# A nanobody against a hemerythrin-like domain

The target is a hemerythrin-like domain-containing protein from Pseudomonadota, and the sequence used may be just one domain of it.

Target sequence: MAMNKSHAPAAQKGVLGMLIDDHREAQRLFKEFKSAKDPARQEEIVRHACTALTAHTKIEEEHFYPFLRDADADAFGSLLDEATVEHASAKDLIAQLEAMKPADDLYEAHFTVLGEYTNHHIKEEEDELFPKVIDKAIDLRGLEKPMEDTRREAMSAKASA

The binder is a nanobody (VHH) of 117 residues.

Starting design: QVQLQESGGGLVQAGGSLRLSCKASGITSNIRLATWYRQAPGKERELVALIISGYGAGTVDSVKGRFTISRDNVQNTVYLEMNNLKPEDTAVYYCNAMFEGRYVGYWGQGTQVTVSS

Structure prediction before any mutation:
Amino acid sequence: MAMNKSHAPAAQKGVLGMLIDDHREAQRLFKEFKSAKDPARQEEIVRHACTALTAHTKIEEEHFYPFLRDADADAFGSLLDEATVEHASAKDLIAQLEAMKPADDLYEAHFTVLGEYTNHHIKEEEDELFPKVIDKAIDLRGLEKPMEDTRREAMSAKASA
Amino acid sequence: QVQLQESGGGLVQAGGSLRLSCKASGITSNIRLATWYRQAPGKERELVALIISGYGAGTVDSVKGRFTISRDNVQNTVYLEMNNLKPEDTAVYYCNAMFEGRYVGYWGQGTQVTVSS
């Protein structure tokens, strides 16, 4: 069952809501791609998704995951290790896509595979990781500003390149 | 535990051929996506070829017409057939594979290909 951010406690709502918003935007882009037939639109969707996912993994790896590991490595360690490996796979797929064009024979298939990886990762976080953060009463409020700042920088850096 | 093992590398003269294999163990599901990368000394790792179940295979332009990626689902093995090899193909070749029902890419240890002039 997909996580409903409106029901998260105040101590977790800001951070988990931010991450869930990222998840829904990525899912929207994968869905939009399935109906897009114009190559320029296809490339725009892929570029947007790759940028958003890169920023999303960065805020998780720089702030969210280390915070959780420091807070309770026994509770979170295995889940975070799995998530990190999933991030590495997603980064590989993103790099491959960024080297491709819509005219390449496997462009659509490759983005479909990225969508499959991403959706599985989202499901693992929303079904396993996020509920455990709430169950353990981990106070995430101190992460809100650092994570937002890092996301803004990551989105800006990609746009200026 | 899932493991990928590359083999088939070695020293070959320019113009020669090699066939690399990447055999998966510790898993029974079929390959969903497999990719060959290579990394030359002092360079970044680069995509060479990929194959996606249900869609087909492709290569980067620099090896198009010379390299072919394929797979054998019965043996859970991915191949890279390399023909008309050139000194610039010298690199460590790595395979990466994702399996049906798994959403994580696994890496092999790499196999050295050296093409002498």

The site was a mostly helical surface running from target V85 to H120, with nonpolar residues such as L106, A109 and V113 alongside polar ones such as S89, Q96 and E116. Residues are numbered sequentially along each chain, not by an antibody scheme.

All structures and all effects on binding were computed, not measured. Each round was built on and compared with the best design so far, the parent, which changed only when a variant surpassed it.

## Round 1: L50V

Binder L50, in CDR2, rested against target L106. For the L50V variant, predicted affinity held roughly steady, and the parent was kept. The shorter valine only grazed target L106 and H110, while binder M98 picked up target S89 and L93, which may have offset the looser fit.

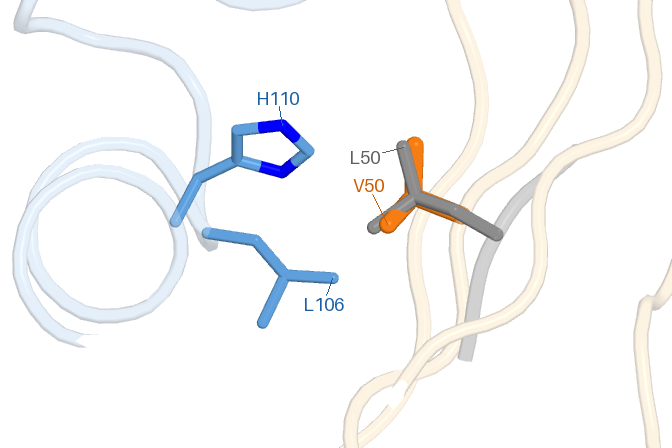
L50V near target L106 and H110, with the old side chain gray, the new one orange and target residues blue. In every panel, a dashed line is a polar contact in that particular model; the text counts only contacts that most of the models share.

## Round 2: I52T

Binder I52, also in CDR2, lay against target A109 and V113. I52T was predicted to be severely detrimental, and no reliable complex emerged. Threonine keeps the β-branch but is smaller and carries a hydroxyl, probably a poor match for this nonpolar patch.

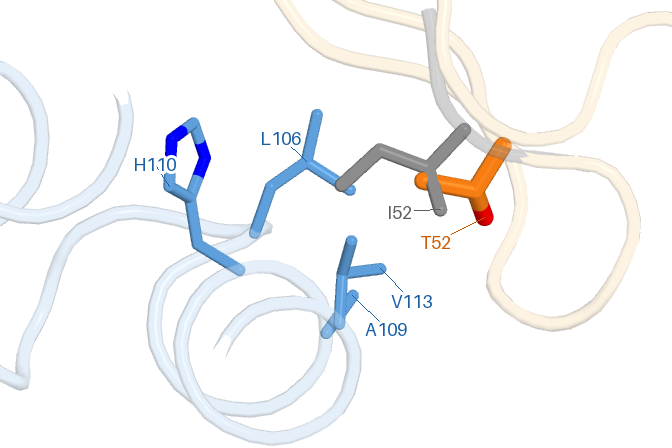
I52T with target L106, A109, H110 and V113.

## Round 3: R32N

In CDR1, binder R32 formed a salt bridge with target E116. The R32N variant looked like a worse binder than the parent in the model. Asparagine merely brushed target V113 and Y117, and the nanobody shifted. Binder T35 met target Q96, binder L50 met target M100, and binder D61 paired with target K101, but these gains apparently could not replace arginine's reach and charge.

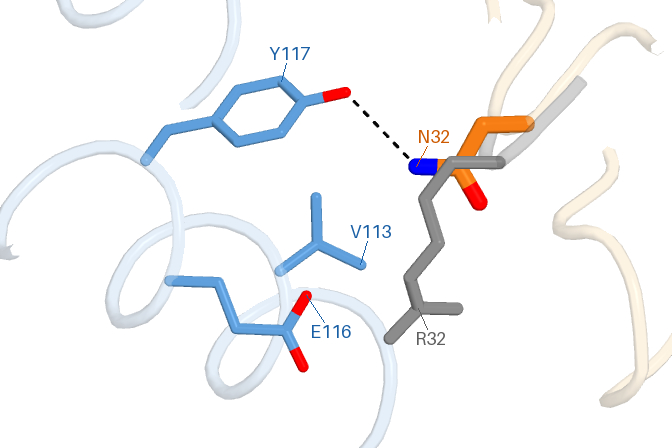
R32N with target V113, E116 and Y117.

## Round 4: Y55R

Binder Y55, in CDR2, leaned on target A109. The predicted change in binding for Y55R was an increase, and this variant became the parent.

Arginine still lay against A109, so the local contact did not explain the gain. Elsewhere, binder T35 hydrogen-bonded to target Q96, binder D61 formed a salt bridge with target K101, and binder M98 touched target S89. The nanobody may have seated better overall while keeping R32.

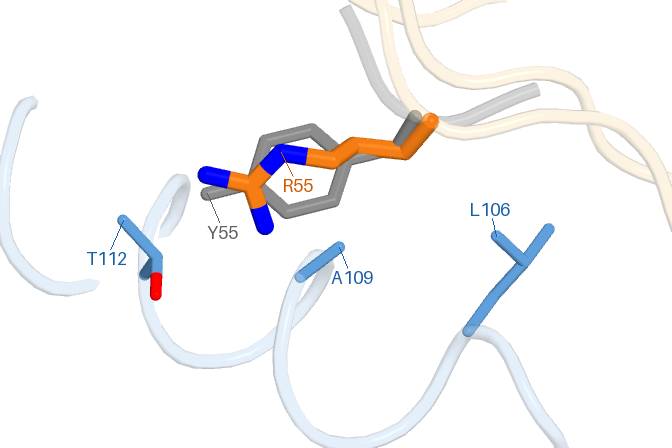
Y55R with target L106, A109 and T112.

## Round 5: I52F

In the new parent, binder I52 sat against target L106, A109 and H110. In the calculation, I52F appeared to impair binding badly, leaving no dependable pose. Phenylalanine is nonpolar too, so its bulky, flat ring was the likely problem.

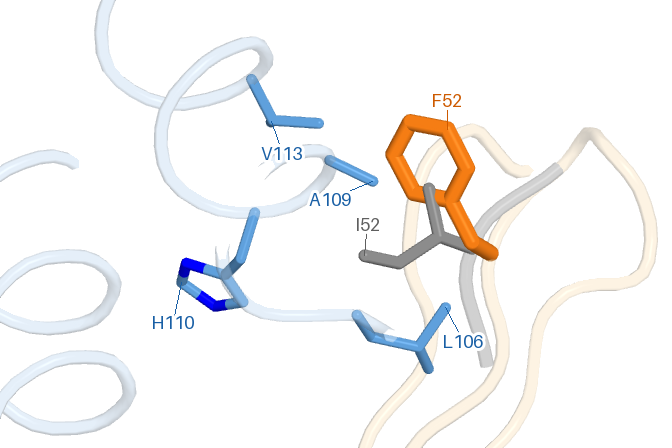
I52F laid onto the parent's pose, with target L106, A109, H110 and V113.

## Round 6: L50I

Binder L50 now touched target M100 as well as L106. With L50I, computed affinity stayed about level, and the replacement was not adopted. Isoleucine held L106 but not M100, and the salt bridge from binder D61 to target K101 disappeared. As with valine, the position seemed tolerant of another branched aliphatic side chain.

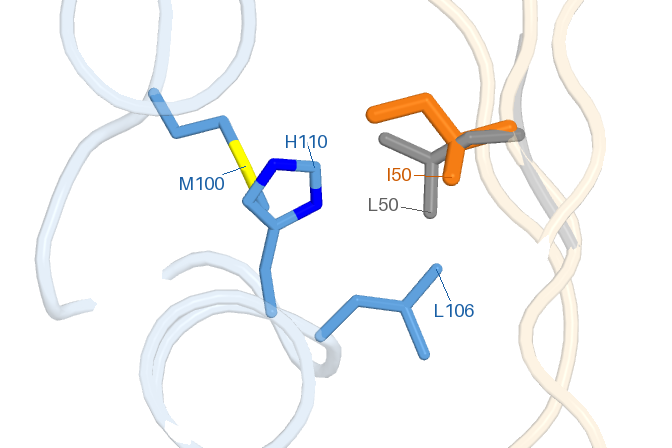
L50I with target M100, L106 and H110.

## Round 7: Y103W

Binder Y103, in CDR3, packed against target Y117 and H120. Y103W was predicted to be detrimental to binding. Tryptophan kept both partners, reached target E116 and added a hydrogen bond to H120. The contacts therefore did not account for the decline, though the larger ring may have been awkward to accommodate.

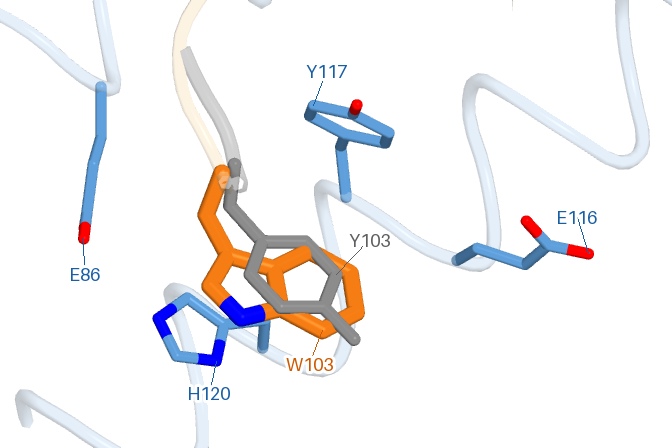
Y103W with target E86, E116, Y117 and H120.

## Round 8: G105S

Binder G105, in CDR3, made a backbone hydrogen bond to target S89. The modelled G105S variant looked like a better binder than the parent and took its place.

Serine kept that bond, nestled against S89 and hydrogen-bonded to target D92. Binder N96 also bonded to D92, while binder M98 let go of S89. A small hydroxyl-bearing side chain plausibly suited this spot because it could serve the carboxylate without crowding the helix.

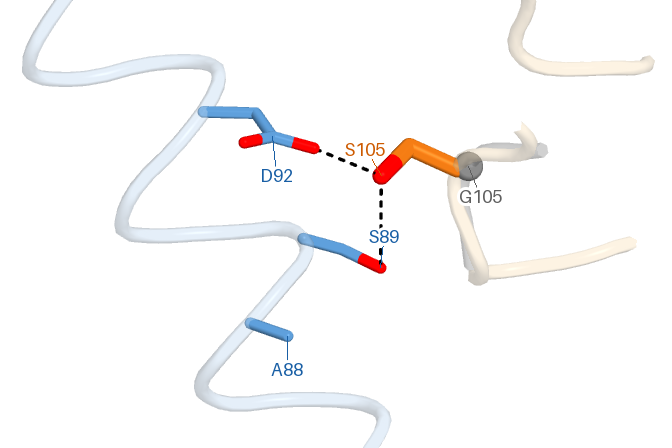
G105S with target A88, S89 and D92.

## Round 9: I52M

Binder I52 still contacted target L106, A109 and H110. The calculation for I52M gave a large decrease in binding. Methionine retained all three partners and added target V113. However, binder L33 lost V113, and binder Y37 stopped packing against target Q96, which binder L47 now touched. The longer, flexible chain may have unsettled its neighbours.

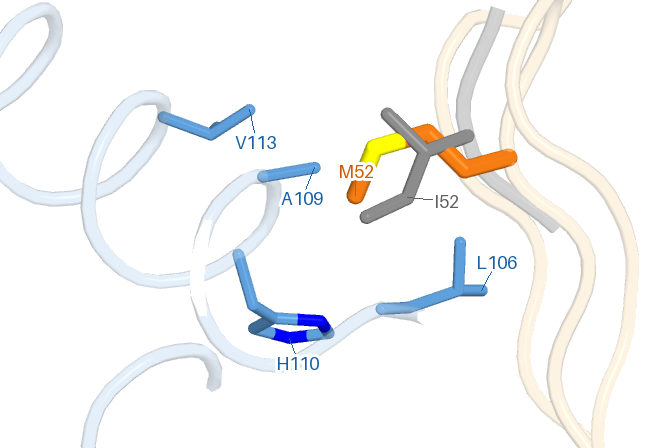
I52M with target L106, A109, H110 and V113.

## Round 10: F99L

Binder F99, in CDR3, made only glancing contact with target Y117. F99L appeared to weaken predicted binding greatly.

Leucine had no consistent target contact, and distant parts of the interface changed. Binder T35 lost its hydrogen bond to target Q96, and binder L47 and L50 left target A99 and M100, respectively. Binder I52 gained target V113 and binder K64 paired with target D105, but binder D61 came near the like-charged target D104. I suspect the phenylalanine had supported the nanobody's own loop structure.

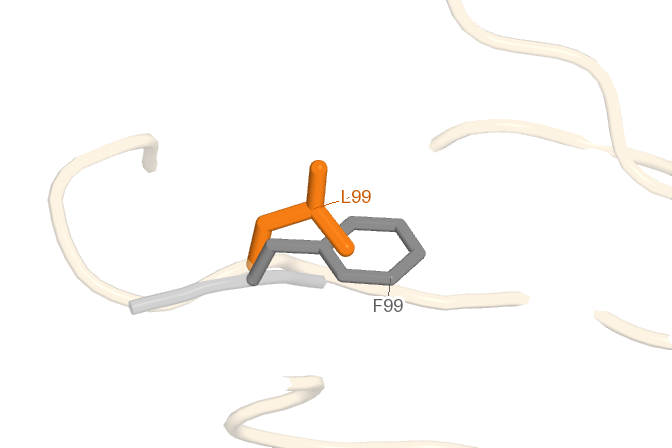
F99L with the parent laid onto the variant's pose and no target residue close enough to draw.

## Round 11: L50I+Y103F+V104A

Binder L50 contacted target M100 and L106, binder Y103 lay on target Y117 and H120, and binder V104 touched target V85. For the triple variant, predicted affinity improved, and all three replacements were carried forward.

I50 held M100 and L106 and added target H110. F103 kept both of tyrosine's partners, suggesting that the hydroxyl was dispensable. A104 only skimmed target V85, S89 and Y117, and binder S105 lost its backbone bond to S89. L50I had been neutral in an earlier parent and the other two were never tried alone, so no single replacement could be credited.

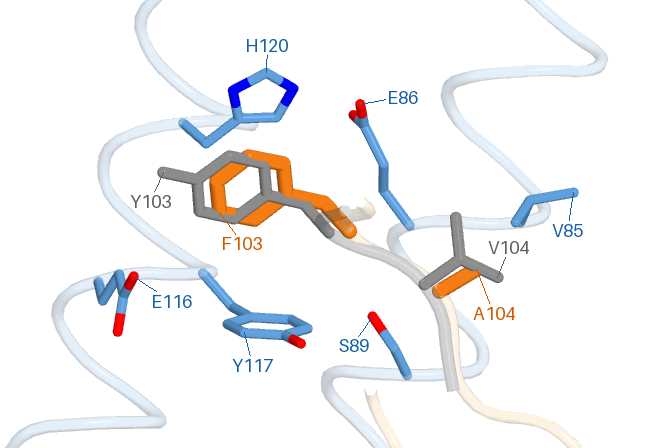
Y103F and V104A with target V85, E86, S89, E116, Y117 and H120.

## Round 12: F103K

Binder F103 rested on target Y117 and H120. F103K was predicted to be highly detrimental, with no credible docked arrangement. Lysine offered a flexible, charged chain where a flat face had met two rings. Taken with the tryptophan result, this suggested a preference for a single aromatic ring.

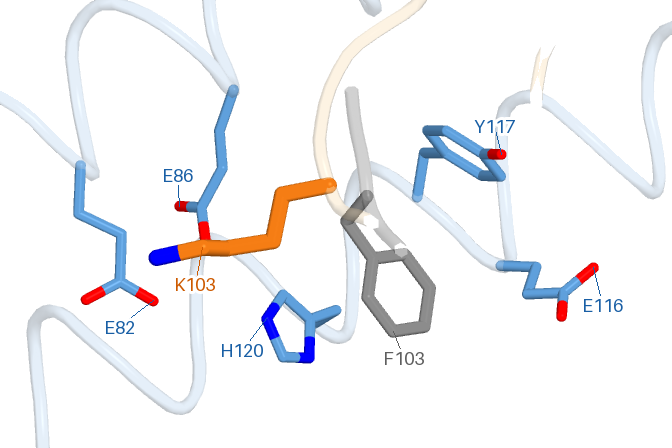
F103K laid onto the parent's pose, with target E82, E86, E116, Y117 and H120.

## Round 13: I52K+R55T+R102H

Binder I52 contacted target L106, A109 and H110, binder R55 lay on A109, and binder R102, in CDR3, made a backbone hydrogen bond to target Y117. In the model, the combination looked like a far worse binder than the parent and found no convincing pose. A charge on the largely nonpolar patch under position 52 was a plausible cause, although the three effects could not be separated.

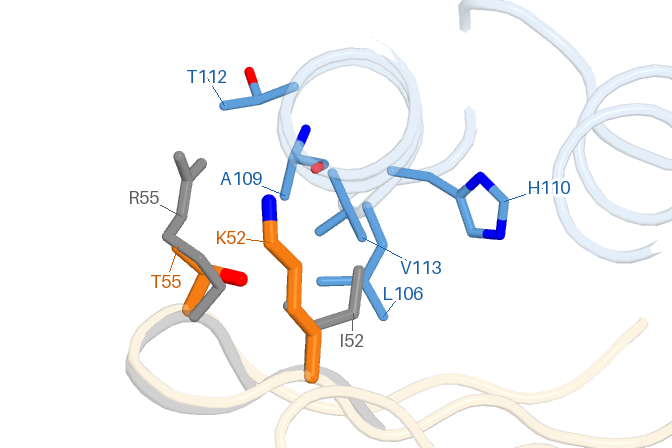
I52K and R55T laid onto the parent's pose, with target L106, A109, H110, T112 and V113.

## Round 14: R32E+R102F+S105G

Binder R32 paired with target E116, the backbone of binder R102 bonded to target Y117, and binder S105 engaged target S89 and D92. The predicted change for this set was a steep decrease, and the complex could not be placed with confidence. Glutamate would be expected to repel E116, and glycine removed the hydroxyl that had served D92. Either could have contributed, as could R102F.

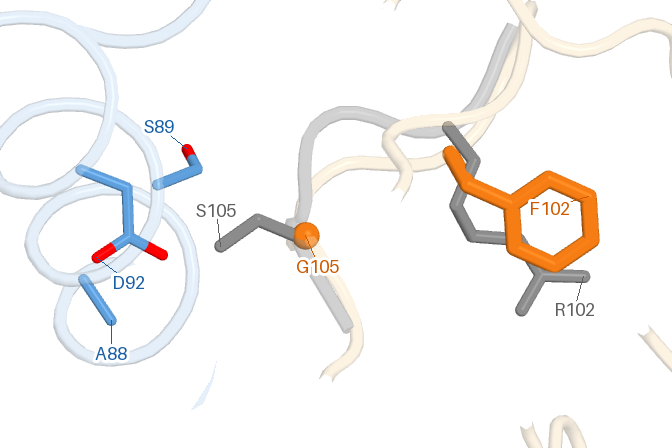
S105G and R102F laid onto the parent's pose, with target A88, S89 and D92.

## Round 15: I50L+I52V+A104L

Binder I50 touched target M100, L106 and H110, binder I52 touched target L106, A109 and H110, and binder A104 skimmed target V85, S89 and Y117. Together, these replacements appeared to impair modelled binding severely.

L50 kept the same partners, L104 settled against V85, and V52 lost H110. Given the other results at position 52, I suspect the shortened side chain there, but this round did not isolate it.

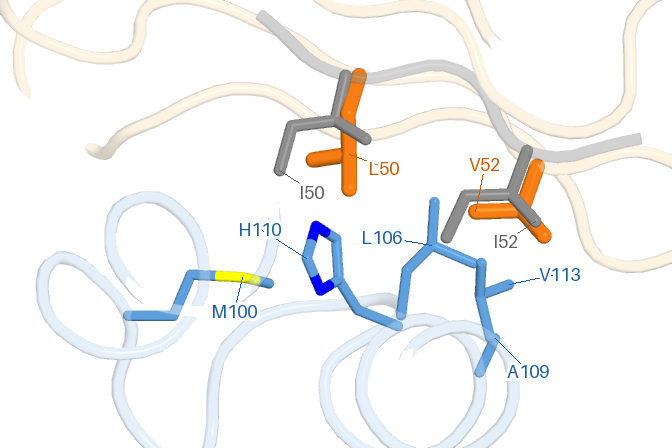
I50L and I52V with target M100, L106, A109, H110 and V113.

## Round 16: I50Y+G56Y+N96Y

Binder I50 lay against target M100, L106 and H110, binder G56 in CDR2 grazed L106, and binder N96 in CDR3 hydrogen-bonded to target D92. For this variant, predicted affinity declined sharply, and no trustworthy pose remained. Three tyrosines probably added more bulk than the interface could hold, though their individual effects were unknown.

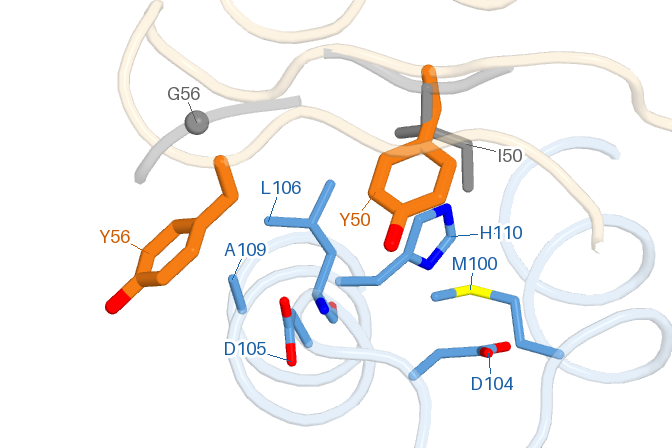
I50Y and G56Y laid onto the parent's pose, with target M100, D104, D105, L106, A109 and H110.

## The final design

The best design came from round 11 and carried L50I+Y55R+Y103F+V104A+G105S.

Final sequence: QVQLQESGGGLVQAGGSLRLSCKASGITSNIRLATWYRQAPGKERELVAIIISGRGAGTVDSVKGRFTISRDNVQNTVYLEMNNLKPEDTAVYYCNAMFEGRFASYWGQGTQVTVSS

It was predicted to bind far better than the starting design, although confidence in its modelled interface was only moderate.

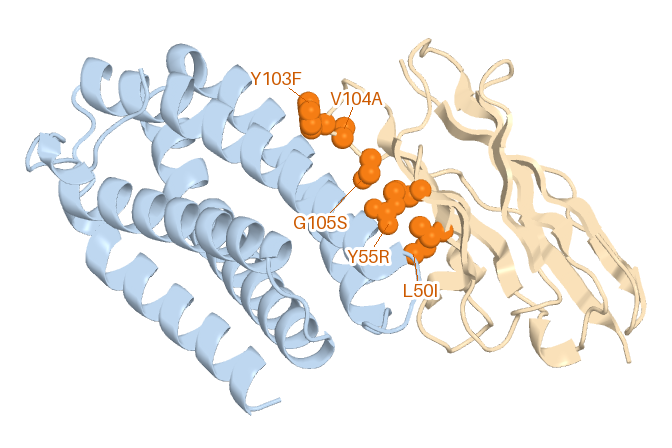
The final complex, with the target pale blue, the binder pale orange and side chains that differ from the start as orange spheres.

## What this target wants from a binder

The predictions favor aliphatic side chains from CDR2 over target M100, L106, A109 and H110. Binder position 52 was the most demanding: every departure from isoleucine, whether smaller, larger, polar or charged, came with a large predicted loss. Position 50 accepted leucine, isoleucine or valine, and arginine was preferred to tyrosine at 55.

In CDR3, they favor phenylalanine or tyrosine at binder position 103 against target Y117 and H120, room-sparing alanine at 104 at least in combination, and serine at 105, which joined binder N96 and W107 in hydrogen-bonding to target D92. Binder R32 was worth keeping opposite target E116, as was binder F99 despite its slight contact. Binder T35 and Y37 at target Q96, and binder D61 at target K101, added further polar links.

The models argue against removing the positive charge at binder position 32, shrinking F99 to leucine, placing tryptophan or lysine at 103, or adding several bulky rings at once. Extra contacts alone were a poor guide, since both Y103W and I52M gained partners and lost predicted affinity.